Side chain choices for a minibinder against ModA

This site on the tungstate/molybdate/chromate-binding protein ModA poses an awkward chemical problem. Its scattered hydrophobic groups lie among glutamines, asparagines and glycine backbone, so a binder has to cover nonpolar surface while leaving the polar groups with hydrogen-bond partners.

Target sequence: MTTRLPQLLLALLASAVSLAASADEVQVAVAANFTAPIQAIAKEFEKDTGHRLVAAYGATGQFYTQIKNGAPFQVFLSADDSTPAKLEQEGEVVPGSRFTYAIGTLALWSPKAGYVDAEGEVLKSGSFRHLSIANPKTAPYGLAATQAMDKLGLAATLGPKLVEGQNISQAYQFVSSGNAELGFVALSQIYKDGKVATGSAWIVPTELHDPIRQDAVILNKGKDNAAAKALVDYLKGAKAAALIKSYGYEL

Starting binder, 65 residues: GAHPYLQHLYDEYMKSKDELDNLDPDIDIYDIKRQYLEDRMEWHAQLMDAFAYRNPGYSYADLFQ

Predicted structure:
Amino acid sequence: MTTRLPQLLLALLASAVSLAASADEVQVAVAANFTAPIQAIAKEFEKDTGHRLVAAYGATGQFYTQIKNGAPFQVFLSADDSTPAKLEQEGEVVPGSRFTYAIGTLALWSPKAGYVDAEGEVLKSGSFRHLSIANPKTAPYGLAATQAMDKLGLAATLGPKLVEGQNISQAYQFVSSGNAELGFVALSQIYKDGKVATGSAWIVPTELHDPIRQDAVILNKGKDNAAAKALVDYLKGAKAAALIKSYGYEL
Amino acid sequence: GAHPYLQHLYDEYMKSKDELDNLDPDIDIYDIKRQYLEDRMEWHAQLMDAFAYRNPGYSYADLFQ
């Protein structure tokens, strides 16, 4: 009986310490295509604001499920616009917080120079054994890849060659490790400051898939976190815009 | 019971473990499928560890009840 009162006091003190330890921190669910850009942004964000960004990386559809299960994320940087819109409709977001932070670009890539031609004709040759994509059910870049293959009339030919990553980072890893000869990746994974860094790529024409509009939202768990609002404001600013564009996104 | 998010992460970890335990080693893409499942398990484990670090009042023991 007497131990309950000391335990309540210790719990209150522990809660106060835990709250203070996280006061300048925002927990962000980040669609995997945006890994490199958000790491660069987080560095500048912390320097400019003092707020620390703590990111988890994964597929948009995986984060939807986690948010519905009570995940502690405060901001969600999606790889599509429909998932944030659905969360908004379901009452999971701060009203009015949703905006498009980037428009993504799909690329076909190989680490081998000359392997992917500038017109993507390698997809028709069919000489490779494995073509990597992100899971189209959970990753918008995977959906875009399936749309492009459908528009090209290649879905039946390429289907048996597909290997799926759980997100676009794993899809990229299958190609970079040699488990697949080529794959559909986010341009941001291979592009910086006007060039593809290594290998060969075809930038997939935008008419071959639906636009990859990447929306951000403040989630309900972030509604009273000043760092969450500061991050969203920062993403709309000129420094973030320059960094995002340097990775090959449109704005 | 366990926190719903922690329970969700554990369930997803166990789904991947069960799939890995039943993976046919003779399929053509065995190494790719194995890597997929192992990385998925690690991802959920890292999220569980991060949650526990930031929420020290929650216990993994609640998942095993």

All structures and binding changes here were predicted by computation, not observed in an experiment. Each variant added one mutation to the current lead, meaning the best design up to that point.

Ile32Val, in the binder's second helix, was predicted to underperform the starting design by a wide margin. Ile32 had nestled against target Val163, Phe174 and Asn179, whereas the valine variant could not be placed reliably on ModA. Valine is only one carbon smaller, which suggests that reaching this largely hydrophobic patch mattered a great deal.

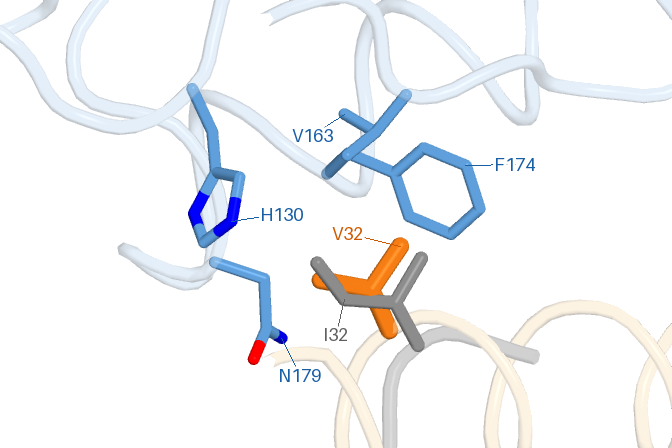
Ile32Val with target His130, Val163, Phe174 and Asn179, showing the old side chain in gray, the new one in orange and target residues in blue. Only one of the repeated predictions is pictured each time, with dashes for its possible hydrogen bonds; the text goes by what most predictions agree on, which may be fewer bonds.

Scoring Gln7Arg, in the first helix, suggested better binding, and it became the current lead. Neither residue made a lasting contact with the target. Elsewhere, binder Asp28 lost its salt bridge to target Arg129, and binder Tyr36 lost contact with target Gln170, so the contacts did not explain the gain.

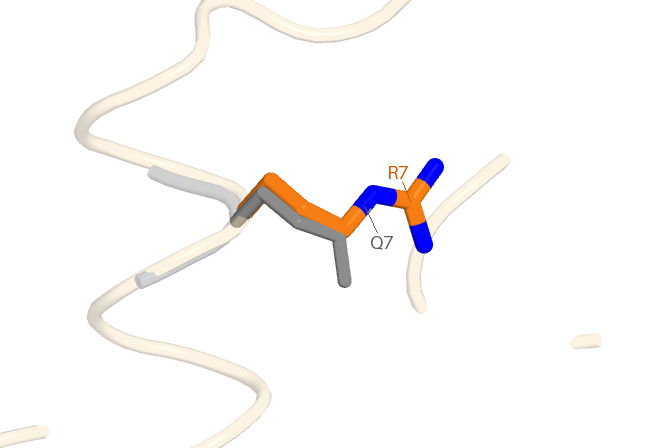
Gln7Arg, with no target residue near enough to draw.

Against the current lead, Tyr36Arg in the second helix was predicted to make a far poorer binder. The tyrosine had rested on target Gly165 and Gln166, and with arginine no convincing complex emerged. A long, positively charged side chain may have been costly to bury against this uncharged patch.

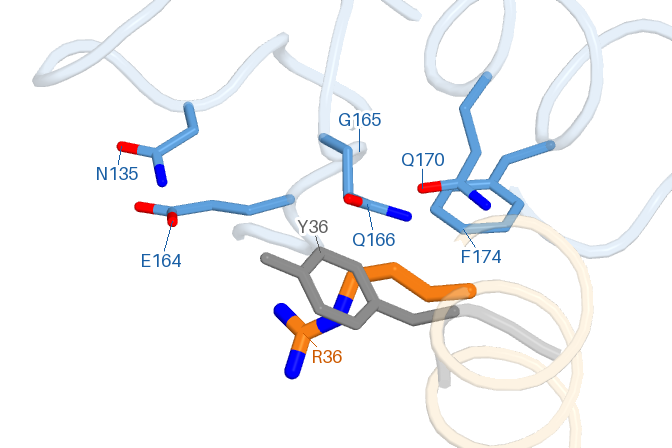
Tyr36Arg beside target Gly165, Gln166, Gln170 and Phe174.

When assessed, Arg40Phe outperformed the current lead in predicted binding and was carried forward. From the second helix, arginine had contacted only target Gln166, while phenylalanine reached Gln62 as well. The benefit could have come from laying a ring against the glutamines or from removing a charge, and this variant alone could not separate the two.

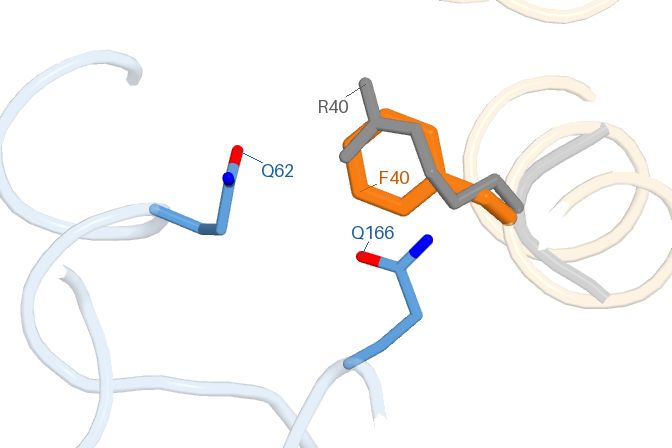
Arg40Phe with target Gln62 and Gln166.

The calculation for Pro25Lys suggested essentially unchanged binding, so proline stayed. Neither side chain at this binder loop position engaged the target consistently, which probably explains why trading a rigid residue for a flexible, charged one mattered so little.

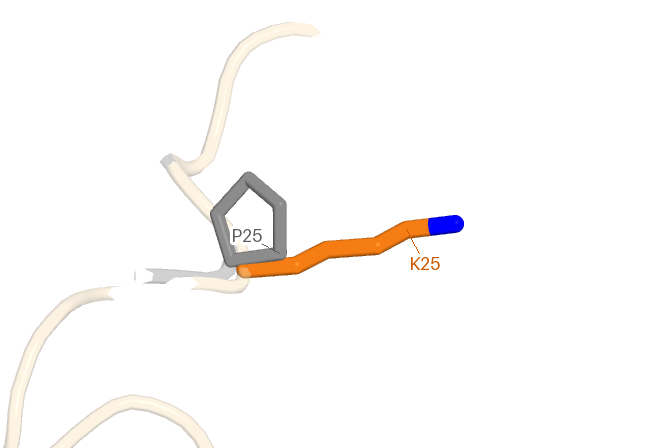
Pro25Lys, with no target residue within drawing range.

Leu9Tyr, in the first helix, was predicted to leave the binder much weaker than the current lead. Leucine had only grazed target Gln66, yet the tyrosine variant had no dependable binding geometry. The likeliest reading is that there was too little room for a large ring with a hydroxyl group.

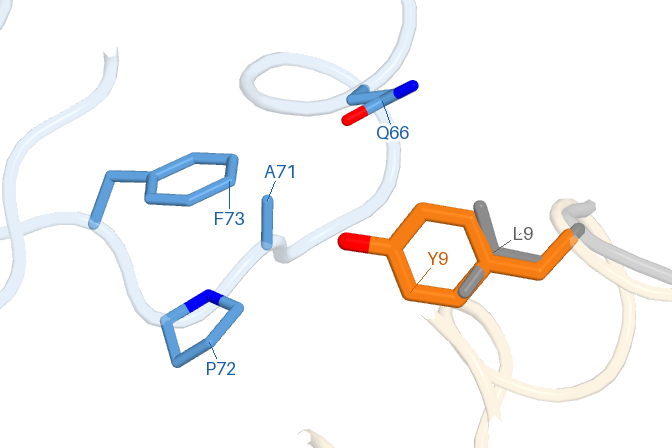
Leu9Tyr overlaid on the earlier design's pose, with target Gln66, Ala71, Pro72 and Phe73.

Ile29Ser, in the binder loop, performed like the current lead in the prediction and was not kept. Isoleucine had leaned on target His130, while serine just brushed target Val163. Binder Ile32 picked up the His130 contact, possibly compensating, although binder His3 lost its contact with target Gly70.

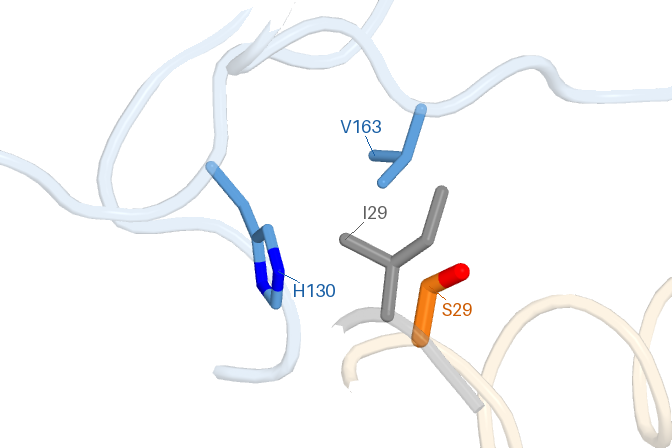
Ile29Ser near target His130 and Val163.

Scoring Asp28Trp, in the same loop, suggested far poorer binding. In the current lead, the aspartate again had its salt bridge to target Arg129, plus a hydrogen bond to target His130. With tryptophan, the binder's placement became uncertain. An earlier lead had managed without that salt bridge, so the added bulk may have mattered as much as the lost charge.

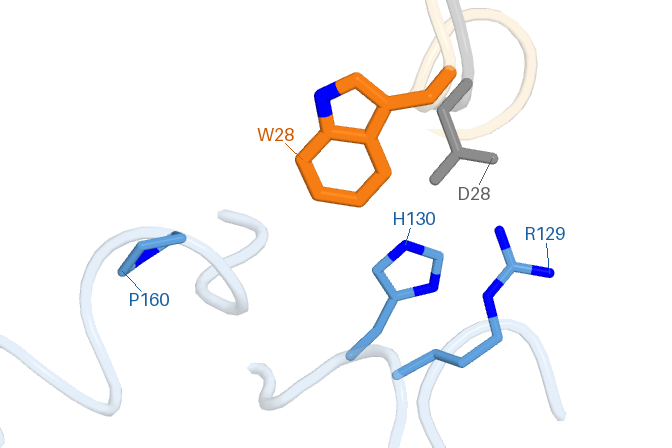
Asp28Trp overlaid on the earlier design's pose, with target Arg129, His130 and Pro160.

Compared with the current lead, Trp43Ser in the second helix was expected to give a poorer binder. Tryptophan had covered target Tyr57, Gly58, Gln62 and Phe63 and hydrogen-bonded to the Tyr57 backbone. Serine merely skimmed target Gln166, the binder shifted, and its Gln35 and Phe40 lost contact with target Phe174 and Gln62, respectively. The indole, a broad surface with its own hydrogen-bond donor, appeared to anchor this partly polar region.

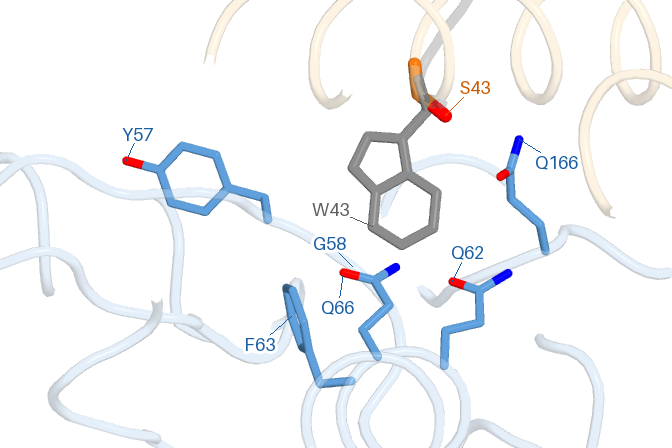
Trp43Ser with target Tyr57, Gly58, Gln62, Phe63 and Gln166.

Ala52Leu, also in the second helix, was computed to outperform the current lead and replaced it. Neither residue held a contact with ModA, and binder Tyr5 lost its hydrogen bond to target Gln66. Better packing within the binder is conceivable, but the interface offered no explanation.

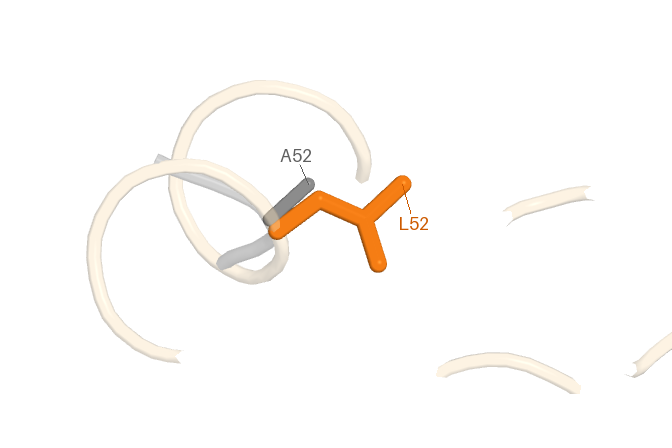
Ala52Leu, with no target residue close enough to show.

Modelling Asp39His in the second helix suggested about the same binding, and aspartate was retained. Its hydrogen bond to target Gln170 gave way to histidine packing against that residue. Binder Tyr5 regained its bond to target Gln66, while binder Asp28 lost its bond to target His130 and binder Tyr36 drew away from Gln170. These exchanges may have roughly cancelled.

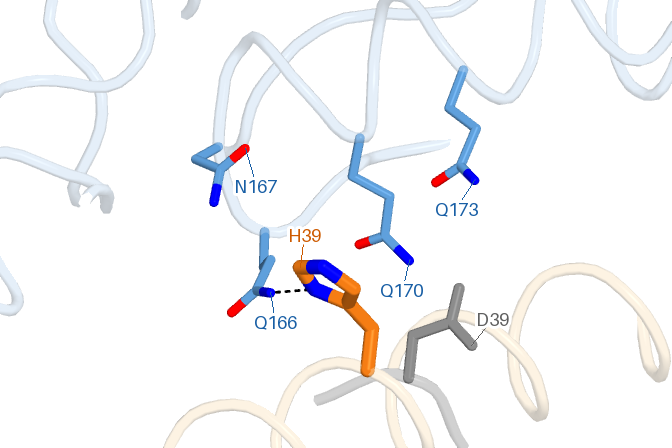
Asp39His among target Gln166, Asn167, Gln170 and Gln173.

Against the current lead, Tyr36Ser was predicted to leave binding unchanged, and it was not adopted. The ring's packing against target Gly165, Gln166 and Gln170 was replaced by hydrogen bonds to both glutamines, while binder Gln35 lost its contacts with target Gln170 and Phe174. The earlier arginine result therefore probably reflected arginine's charge or shape more than the missing ring.

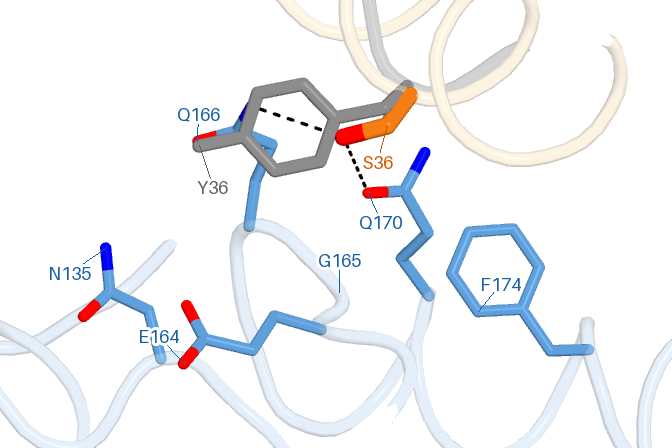
Tyr36Ser beside target Gly165, Gln166, Gln170 and Phe174.

His3Glu, near the binder's N terminus, underperformed the current lead in predicted binding. Histidine had sat against target Gly70, glutamate found no stable partner, and binder Phe51 came away from target Pro72. A carboxylate may have preferred water to this uncharged target loop.

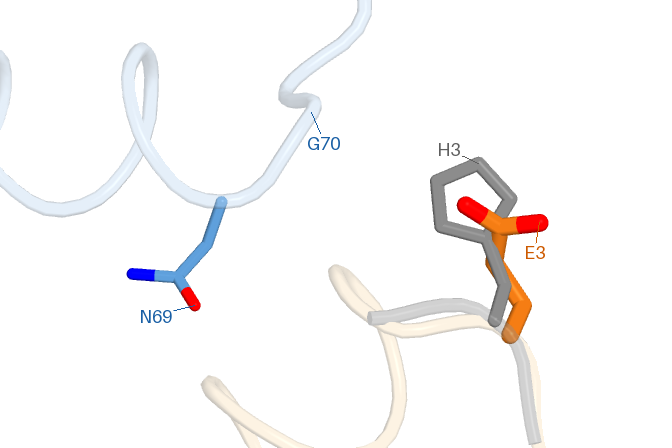
His3Glu next to target Asn69 and Gly70.

Scoring Leu47Phe, in the second helix, suggested poorer binding. Leucine had made only light contact with target Ala56, Gln66 and Phe73, and phenylalanine packed against all three. Binder Tyr5 and Trp43 also gained interactions with Gln66. However, binder His8 and Leu9 lost theirs, and Tyr5 lost its main-chain hydrogen bond to target Asn69. The larger ring seemingly improved local packing at the expense of the first helix's fit.

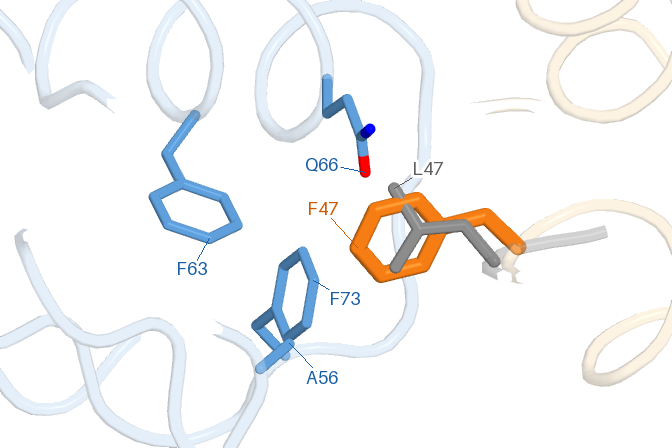
Leu47Phe with target Ala56, Phe63, Gln66 and Phe73.

Relative to the current lead, Phe40Gln was predicted to bind about equally well, so phenylalanine remained. Glutamine kept the contact with target Gln166 but not Gln62, and binder Gln35 lost a backbone hydrogen bond to target Gln170. This suggested that the earlier gain at position 40 owed more to removing arginine than to adding a ring.

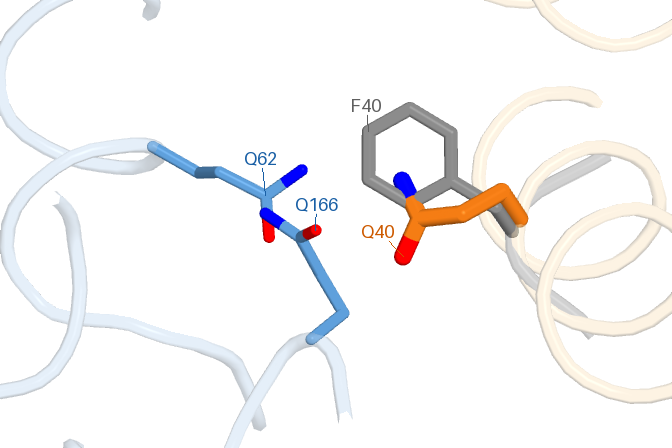
Phe40Gln with target Gln62 and Gln166.

The best design overall was Gln7Arg + Arg40Phe + Ala52Leu, which had a confidently modelled interface and was predicted to bind far better than the start.

Final binder: GAHPYLRHLYDEYMKSKDELDNLDPDIDIYDIKRQYLEDFMEWHAQLMDAFLYRNPGYSYADLFQ

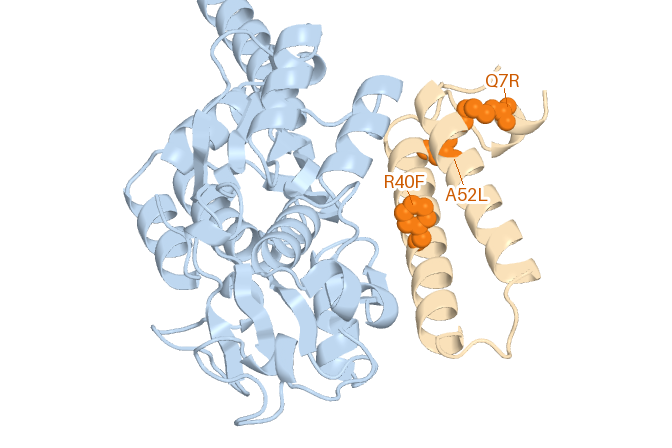
The final complex, with ModA in pale blue, the binder in pale orange and the side chains from Gln7Arg + Arg40Phe + Ala52Leu as orange spheres.

Taken together, the predictions favored a binder anchored by isoleucine at position 32, against target Val163 and Phe174, and tryptophan at 43, against target Tyr57 and Phe63. They also favored aspartate at 28 facing target Arg129 and His130, and histidine at 3 beside target Gly70. Binder Tyr5, His8, Gln35, Phe51 and Arg54, the last paired with target Glu25, contributed contacts but were never mutated.

Facing the target's glutamines, uncharged side chains did best at 36 (tyrosine or serine) and 40 (phenylalanine or glutamine). Binder positions 25, 29 and 39 tolerated the one substitution each received, while Arg7 and Leu52 helped without any lasting target contact. The predictions argued against shrinking the two anchors, placing arginine at 36 or 40 or glutamate at 3, and putting bulky aromatic rings at 9, 28 or 47.